Biochemist: The target is L-2,4-diaminobutyric acid acetyltransferase from an unclassified Moorena, possibly just one domain of it.

Its sequence is MKADSIITYRHPRLEDGLEVYHLIKKCPPLDVNSQYYYYLICSDFKNTCVVAEYEQKIIGFISGYLKPENSKCLFIWQVAVAEKARGRKVATNMLKWLTKQPNFSDIQSLETTISPANKLSQNLFMGFAEENKANCQTNSFLDVYHFDTESHAPEILYKIFPLKLNKN

The starting 69-residue minibinder is MEKFSKKALIILQSIIEAAAQGKNVGALKSPKEAEEFLDKLIKIAEKEGDEKALEILKKLKKRLFGKDV

A model of the two together, with the target as the first chain:
Amino acid sequence: MKADSIITYRHPRLEDGLEVYHLIKKCPPLDVNSQYYYYLICSDFKNTCVVAEYEQKIIGFISGYLKPENSKCLFIWQVAVAEKARGRKVATNMLKWLTKQPNFSDIQSLETTISPANKLSQNLFMGFAEENKANCQTNSFLDVYHFDTESHAPEILYKIFPLKLNKN
Amino acid sequence: MEKFSKKALIILQSIIEAAAQGKNVGALKSPKEAEEFLDKLIKIAEKEGDEKALEILKKLKKRLFGKDV
């Protein structure tokens, strides 16, 4: 990939669903859902999601939603970056782009779950907290025994607060 | 074909329940939008042959939107 500012960021749209699905499939150990699920996320949830594009190809995706019990909290669901685009701050720039959108002026916190083995994601969100002068609190979120018949790697809940996004 | 992950089902149910109660949860801003979104999820479960998700989602629809008064 070229090193210049050719990478662009935008909210997804319905038509991105299939390409996002294929990107997620190439990013183990992310959970892979039905390709139709990604069409819905890219349409109905578009305003809390972002894609990164390079030469008209999607090379990055973040999905998120506002927590039902606390609509001032943005939960980051999945973060995916194409292998060829790693090491170029794509995930950092997607997160910055998304959290600077006008509809997040009332957001007070960000949460996500990260596997202990996923140092890249840990560094991403810890760096986000530091840049925003926010606390980064961790708690055990998922235990393998919480998933009845499935074996899941444990995940750590990261809570980043307080946030004051869109400072004008 | 990929079925719904357990995590996705838990999250989506929570979002739909809140919107069905009239909360604005960003993506779904009304009970009407919650029902429409739930119908889309049911169609996905049917298309993928995801019987576990289909049972859960149909039960949710009846509980939240199926009353006849």
């Amino acid at each position: 990939m070229k090193a210049d500012s050719i990478i662009t960021y935008r909210h997804p749209r319905l038509e991105d669903g299939l390409e996002v699905y294929h990107l997620i499939k190439k990013c183990p150990p992310l959970d892979v859902n039905s390709q139709y699920y990604y069409y819905l996320i890219c349409s109905d949830f578009k305003n809390t999601c972002v894609v990164a594009e390079y030469e008209q190809k999607i090379i990055g995706f973040i999905s998120g939603y506002l927590k039902p019990e606390n609509s001032k909290c943005l939960f980051i669901w999945q973060v995916a970056v194409a292998e060829k685009a790693r090491g170029r701050k794509v995930a950092t720039n997607m997160l910055k782009w998304l959290t600077k959108q006008p509809n997040f002026s009332d957001i007070q916190s960000l949460e996500t779950t990260i596997s202990p083995a996923n140092k890249l994601s840990q560094n991403l969100f810890m760096g986000f907290a530091e840049e925003n002068k926010a606390n980064c609190q961790t708690n055990s979120f998922l235990d393998v025994y919480h998933f009845d018949t499935e074996s899941h790697a444990p995940e750590i809940l990261y809570k980043i607060f307080p946030l004051k996004l869109n400072k004008n | 074909m990929e079925k719904f992950s357990k995590k996705a089902l838990i999250i989506l149910q929570s979002i739909i329940e809140a919107a069905a109660q009239g909360k604005n949860v960003g993506a779904l801003k009304s009970p009407k939008e919650a029902e429409e979104f739930l119908d889309k999820l049911i169609k996905i479960a049917e298309k993928e042959g995801d019987e576990k998700a289909l049972e859960i989602l149909k039960k949710l629809k009846k509980r939240l939107f199926g009353k006849d008064v």

What does the site look like?

Structural biologist: The target offers helical Tyr36, Tyr37, Leu40 and Phe45, strand residues Tyr65 and Trp77, and a polar loop containing Asn33 and Ser34. The binder covers them with its N-terminal loop and first two helices. All structures and outcomes here are computed predictions, untested by experiment.

Biochemist: What does the first trial, K6Q/K7Y/S14F, do?

Structural biologist: It comes out far behind the starting design in the prediction, with no reliable pose. Binder Lys7, in helix 1, had a hydrogen bond to target Thr113 and a salt bridge to Glu155, while Lys6 and Ser14 only grazed the target. Tyrosine cannot form that bridge, a plausible cause, though three replacements share the blame.

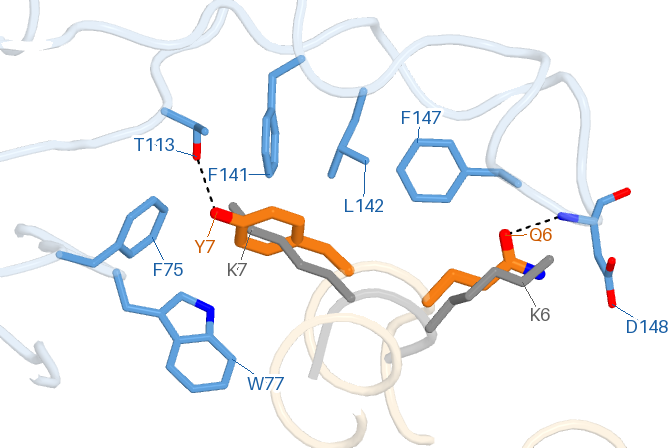
K7Y and K6Q near target Trp77, Thr113 and Phe147, with old side chains gray, new ones orange and target residues blue. These views use one predicted model apiece and draw its polar contacts as dashes; the text follows the consensus of the predictions, so the two can differ.

Biochemist: And K3R/L12Y/A27F?

Structural biologist: The predicted effect is strongly negative, and the binder's placement becomes uncertain. Its Leu12 rested against target Tyr37 and Trp77, its Ala27 against Phe45, and Lys3 made little contact. Two new rings may overcrowd these aromatic surfaces.

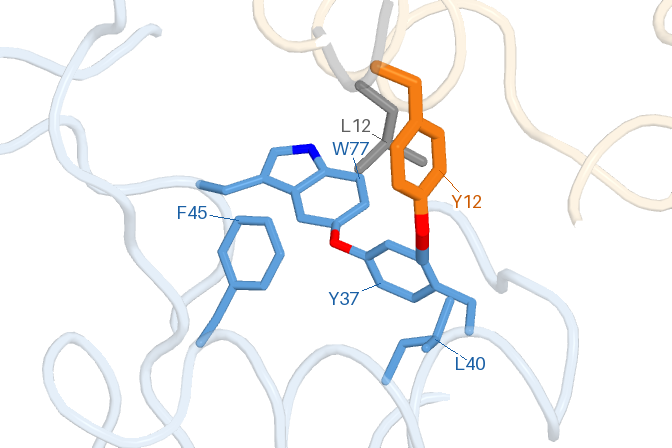
L12Y beside target Tyr37, Phe45 and Trp77.

Biochemist: What about L60A alone?

Structural biologist: That comes out behind in the prediction, without a dependable pose. Binder Leu60, in helix 3, had no stable contact with the target, so the leucine may instead support the binder's fold.

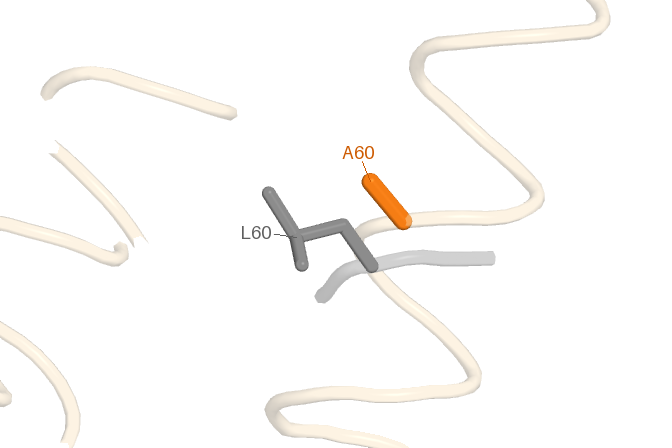
L60A, with no target residue close enough to draw.

Biochemist: How does N24D fare?

Structural biologist: It comes out ahead in the prediction and becomes the baseline. Either side chain in this binder loop just brushes target Ser71. Elsewhere, binder Glu2 and Glu48 lose packing against target Asn33 and Ser34, respectively, so the contacts don't explain the gain.

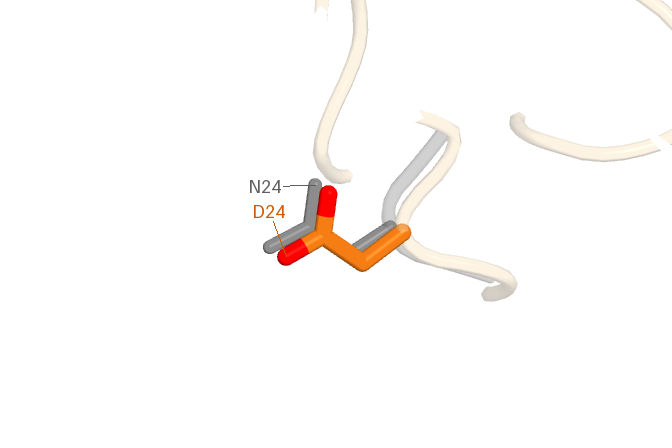
N24D, with no target residue within drawing range.

Biochemist: What happens with A8Y/E48K?

Structural biologist: The predicted effect is large and negative, with no trustworthy pose. Binder Ala8 lay near target Asn33, Tyr37 and Trp77, where tyrosine may not fit. Glu48, in helix 2, hydrogen-bonded to target Ser34 and leaned on Tyr36, and lysine cannot accept that bond. Either replacement could be responsible.

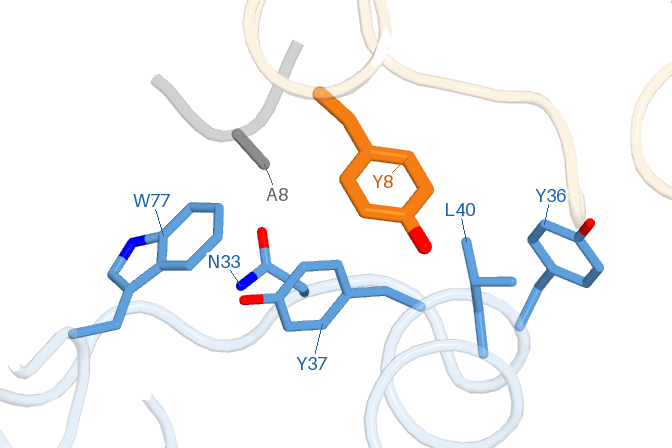
A8Y near target Asn33, Tyr37 and Trp77.

Biochemist: And S5T/K6E/A27V?

Structural biologist: The predicted effect is positive, so all three join Asp24 in the baseline. Binder Thr5 keeps serine's backbone and side-chain hydrogen bonds to target Asn33 and adds packing there. Glu6 lies against target Phe147, whereas lysine only skimmed His146. Val27 extends alanine's contact with target Phe45 to Asp44, although binder Leu12 leaves Tyr37. Slightly fuller packing may help, but no replacement is isolated.

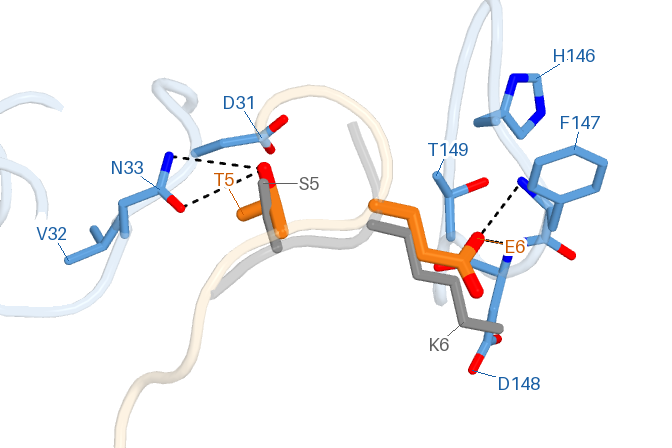
S5T and K6E near target Asn33, His146 and Phe147.

Biochemist: Where does K3E/K23L land?

Structural biologist: Far behind the baseline in the prediction. Both binder loop positions make only marginal contact before and after, 3 near target Ser34 and 23 near Pro68. Binder Glu2 shifts from target Val32 to Ser34, and Ala8 loses Trp77. These small shifts hardly explain the drop; removing two positive charges might matter.

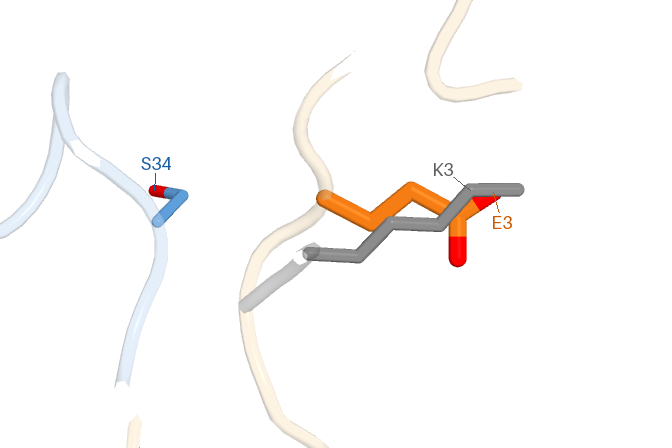
K3E beside target Ser34.

Biochemist: What about D24W?

Structural biologist: Its predicted effect is sharply negative, leaving no clear pose. Binder Asp24 was scarcely in contact with target Ser71. Since asparagine and aspartate both work there, the loop may need a small polar residue.

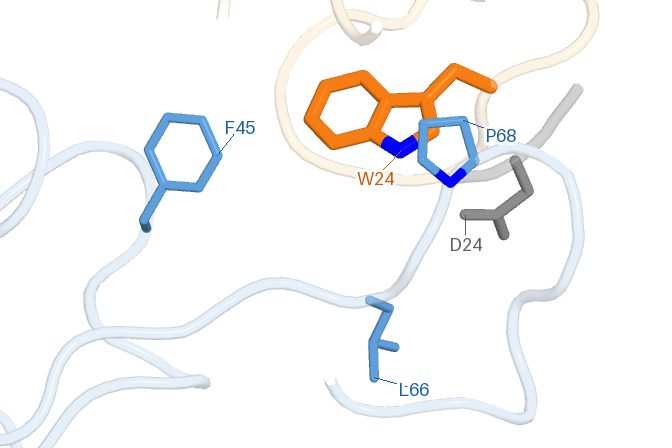
D24W with target Phe45, Leu66 and Pro68.

Biochemist: And E6K/V27A/E48T?

Structural biologist: It comes out about level in the prediction, and the baseline stays. Binder position 6 gives up target Phe147, 27 keeps Phe45 but loses Asp44, and 48 keeps Tyr36 but loses its bond to Ser34. Binder Leu12 gains target Trp77 while Leu41 loses Leu40. The lost contacts seem dispensable, unless the changes offset one another.

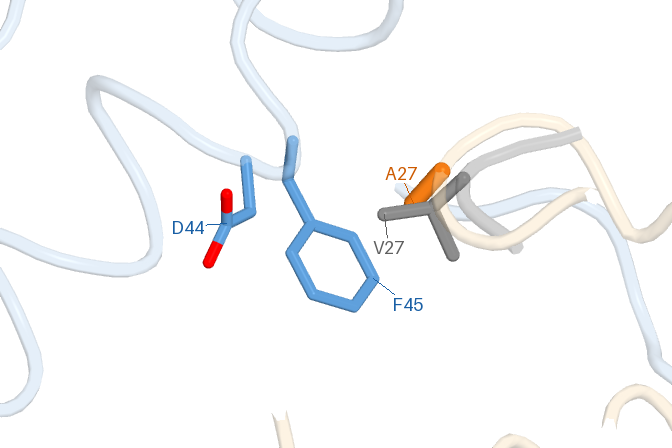
V27A beside target Asp44 and Phe45.

Biochemist: What does I11V/S14V do?

Structural biologist: It falls far behind in the prediction and has no convincing pose. Binder Ile11 nestled against target Tyr65 and Trp77, while Ser14 only grazed Pro68. Valine may be too short at 11, or two valines may weaken helix 1, since they favor helices poorly.

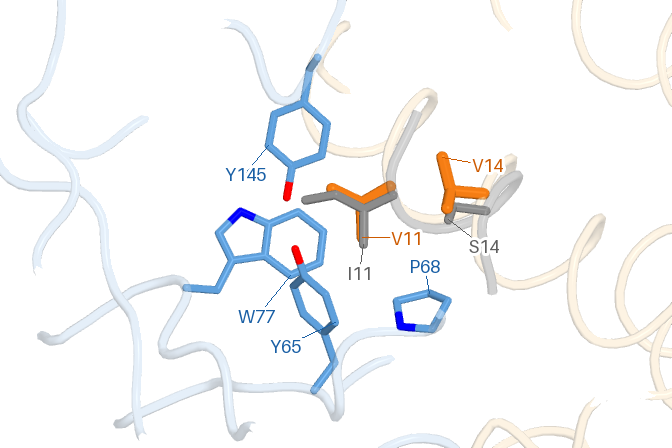
I11V and S14V near target Tyr65, Pro68 and Trp77.

Biochemist: How about E6Q/A8K?

Structural biologist: A large negative effect is predicted, with the pose unresolved. Binder Glu6 touched target Phe147, and Ala8 sat against Tyr37 and Trp77. Position 6 has tolerated either charge, so I suspect the long lysine at 8.

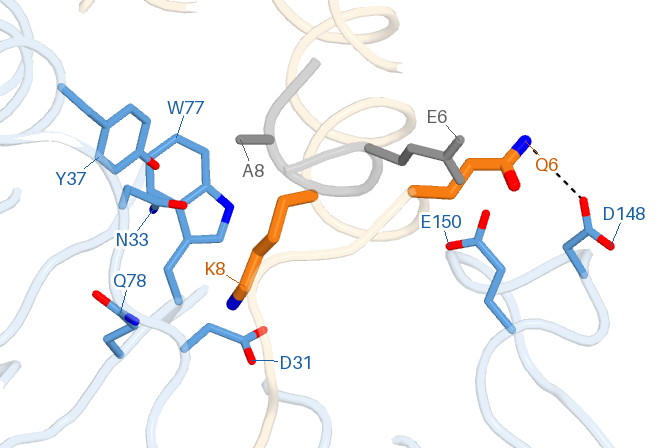
A8K and E6Q near target Tyr37, Trp77 and Asp148.

Biochemist: And A8E by itself?

Structural biologist: It comes out far behind in the prediction. Binder Glu8 keeps alanine's contacts with target Tyr37 and Trp77 and adds hydrogen bonds to Asn33 and Ser34, while Glu48 gains one to Tyr36. But binder Glu2 leaves target Tyr21 and Val32 for Gln35 and Tyr36. The longer side chain seems to displace the N-terminal loop, and burying a charge may cost more than the new bonds repay.

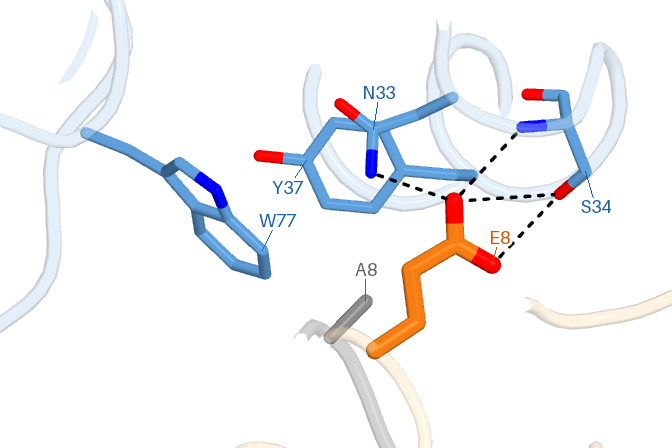
A8E among target Asn33, Ser34, Tyr37 and Trp77.

Biochemist: What about L41E?

Structural biologist: The predicted effect is strongly negative, and no pose is reliable. Binder Leu41, in helix 2, met target Leu40. A carboxylate probably suits neither that greasy neighbor nor the binder's own packing.

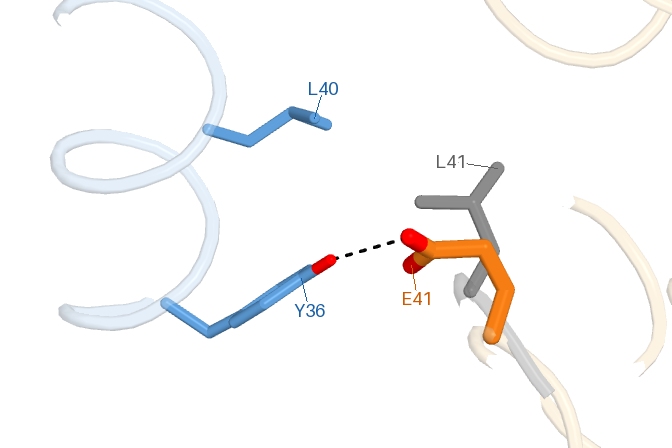
L41E near target Tyr36 and Leu40.

Biochemist: And E2K/E6L/L41A?

Structural biologist: That lands far behind in the prediction, with its placement in doubt. Binder Glu2 had hydrogen-bonded to target Tyr21 and touched Val32, Glu6 lay on Phe147, and Leu41 on Leu40. Lysine at 2 might be repelled by target Lys25, and alanine at 41 removes hydrophobic bulk, but the causes can't be separated.

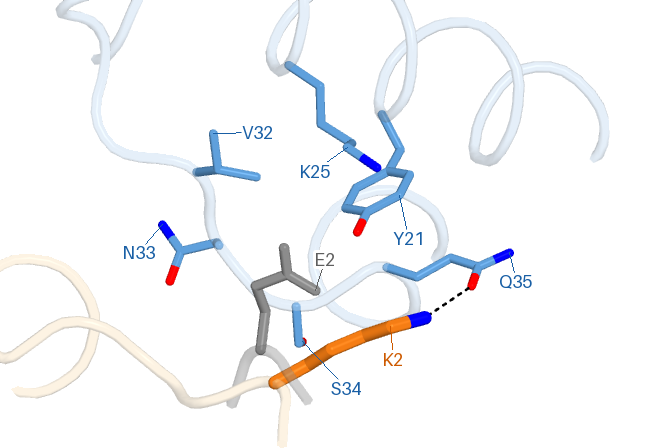
E2K near target Tyr21, Lys25 and Val32.

Biochemist: How does E6D/A18V/G26L turn out?

Structural biologist: The predicted effect is heavily negative, without a credible pose. Binder Glu6 contacted target Phe147, Ala18 sat against Pro68, and Gly26 brushed Leu66. Added bulk could clash, or the binder's loop may need glycine's flexibility.

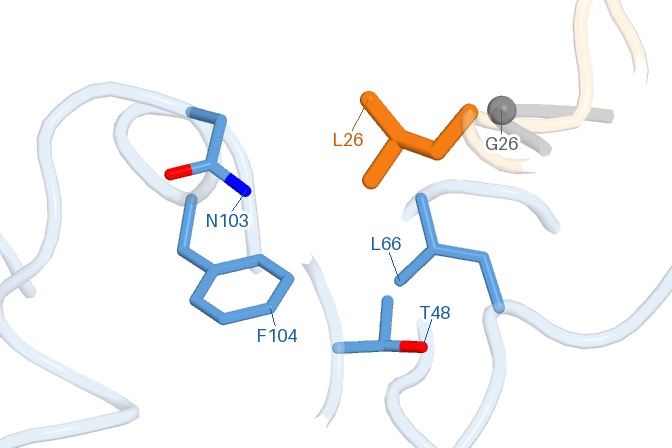
G26L near target Thr48, Leu66 and Phe104.

Biochemist: What about A8S/E48D?

Structural biologist: It comes out ahead in the prediction and becomes the baseline. Binder Ser8 trades packing on target Tyr37 and Trp77 for a hydrogen bond to Asn33. Asp48 keeps the bond to target Ser34 but leaves Tyr36. Binder Ile10 gains target Tyr145 and Leu12 gains Trp77, while Ala18 loses Pro68. Serine may be small enough to bond without crowding, though the pair shares the credit.

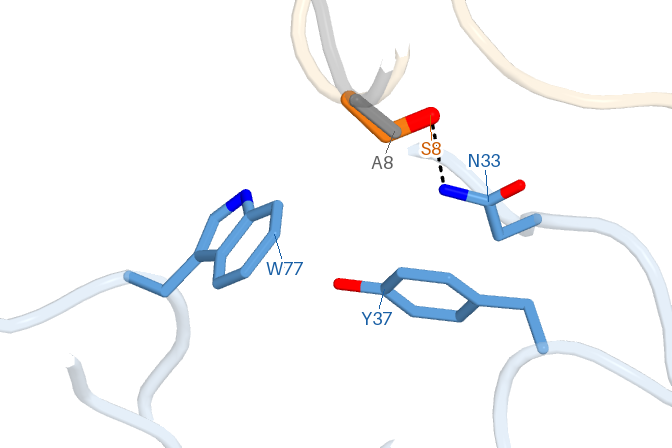
A8S beside target Asn33, Tyr37 and Trp77.

Biochemist: Which design is best overall?

Structural biologist: That one, carrying S5T/K6E/A8S/N24D/A27V/E48D. It comes out far ahead of the start in the prediction, with a confidently modelled interface.

Its sequence is MEKFTEKSLIILQSIIEAAAQGKDVGVLKSPKEAEEFLDKLIKIAEKDGDEKALEILKKLKKRLFGKDV

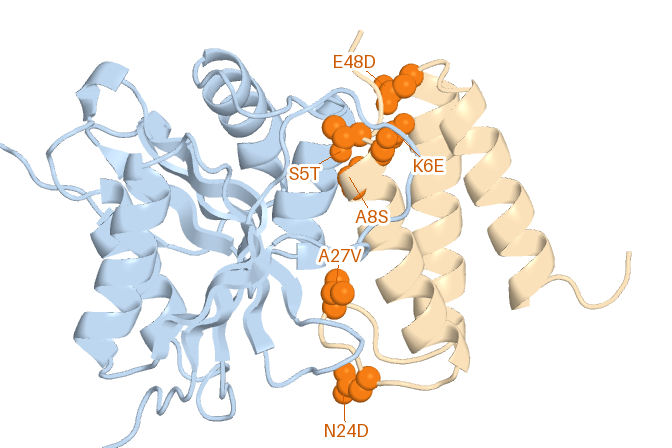
The final complex, with the target pale blue, the binder pale orange and side chains that differ from the start as orange spheres.

Biochemist: So what does this target want?

Structural biologist: The predictions favor a hydrophobic center: binder Ile11, Leu12, Ile15, Val27, Phe37 and Ile44 over target Tyr36, Leu40, Phe45, Tyr65 and Trp77, with Phe4 on Tyr37 and Ile10 on Tyr145. Around it they favor matched polar partners. Binder Glu2 pairs with target Tyr21 and Lys25, Lys7 with Thr113 and Glu155, and Lys40 with Asp44. The hydroxyls of binder Thr5 and Ser8 bond to target Asn33, and Asp48 to Ser34.

They also favor keeping binder position 8 small, 24 small and polar, and 41 and 60 as leucine. Position 6 accepts either charge, although Glu6 ends up near the like-charged target Asp148. Avoid long or charged side chains at 8, a bulky ring at 24 and an acid at 41. New aromatics at 7, 12, 14 and 27 also look risky, though they appeared only in combination.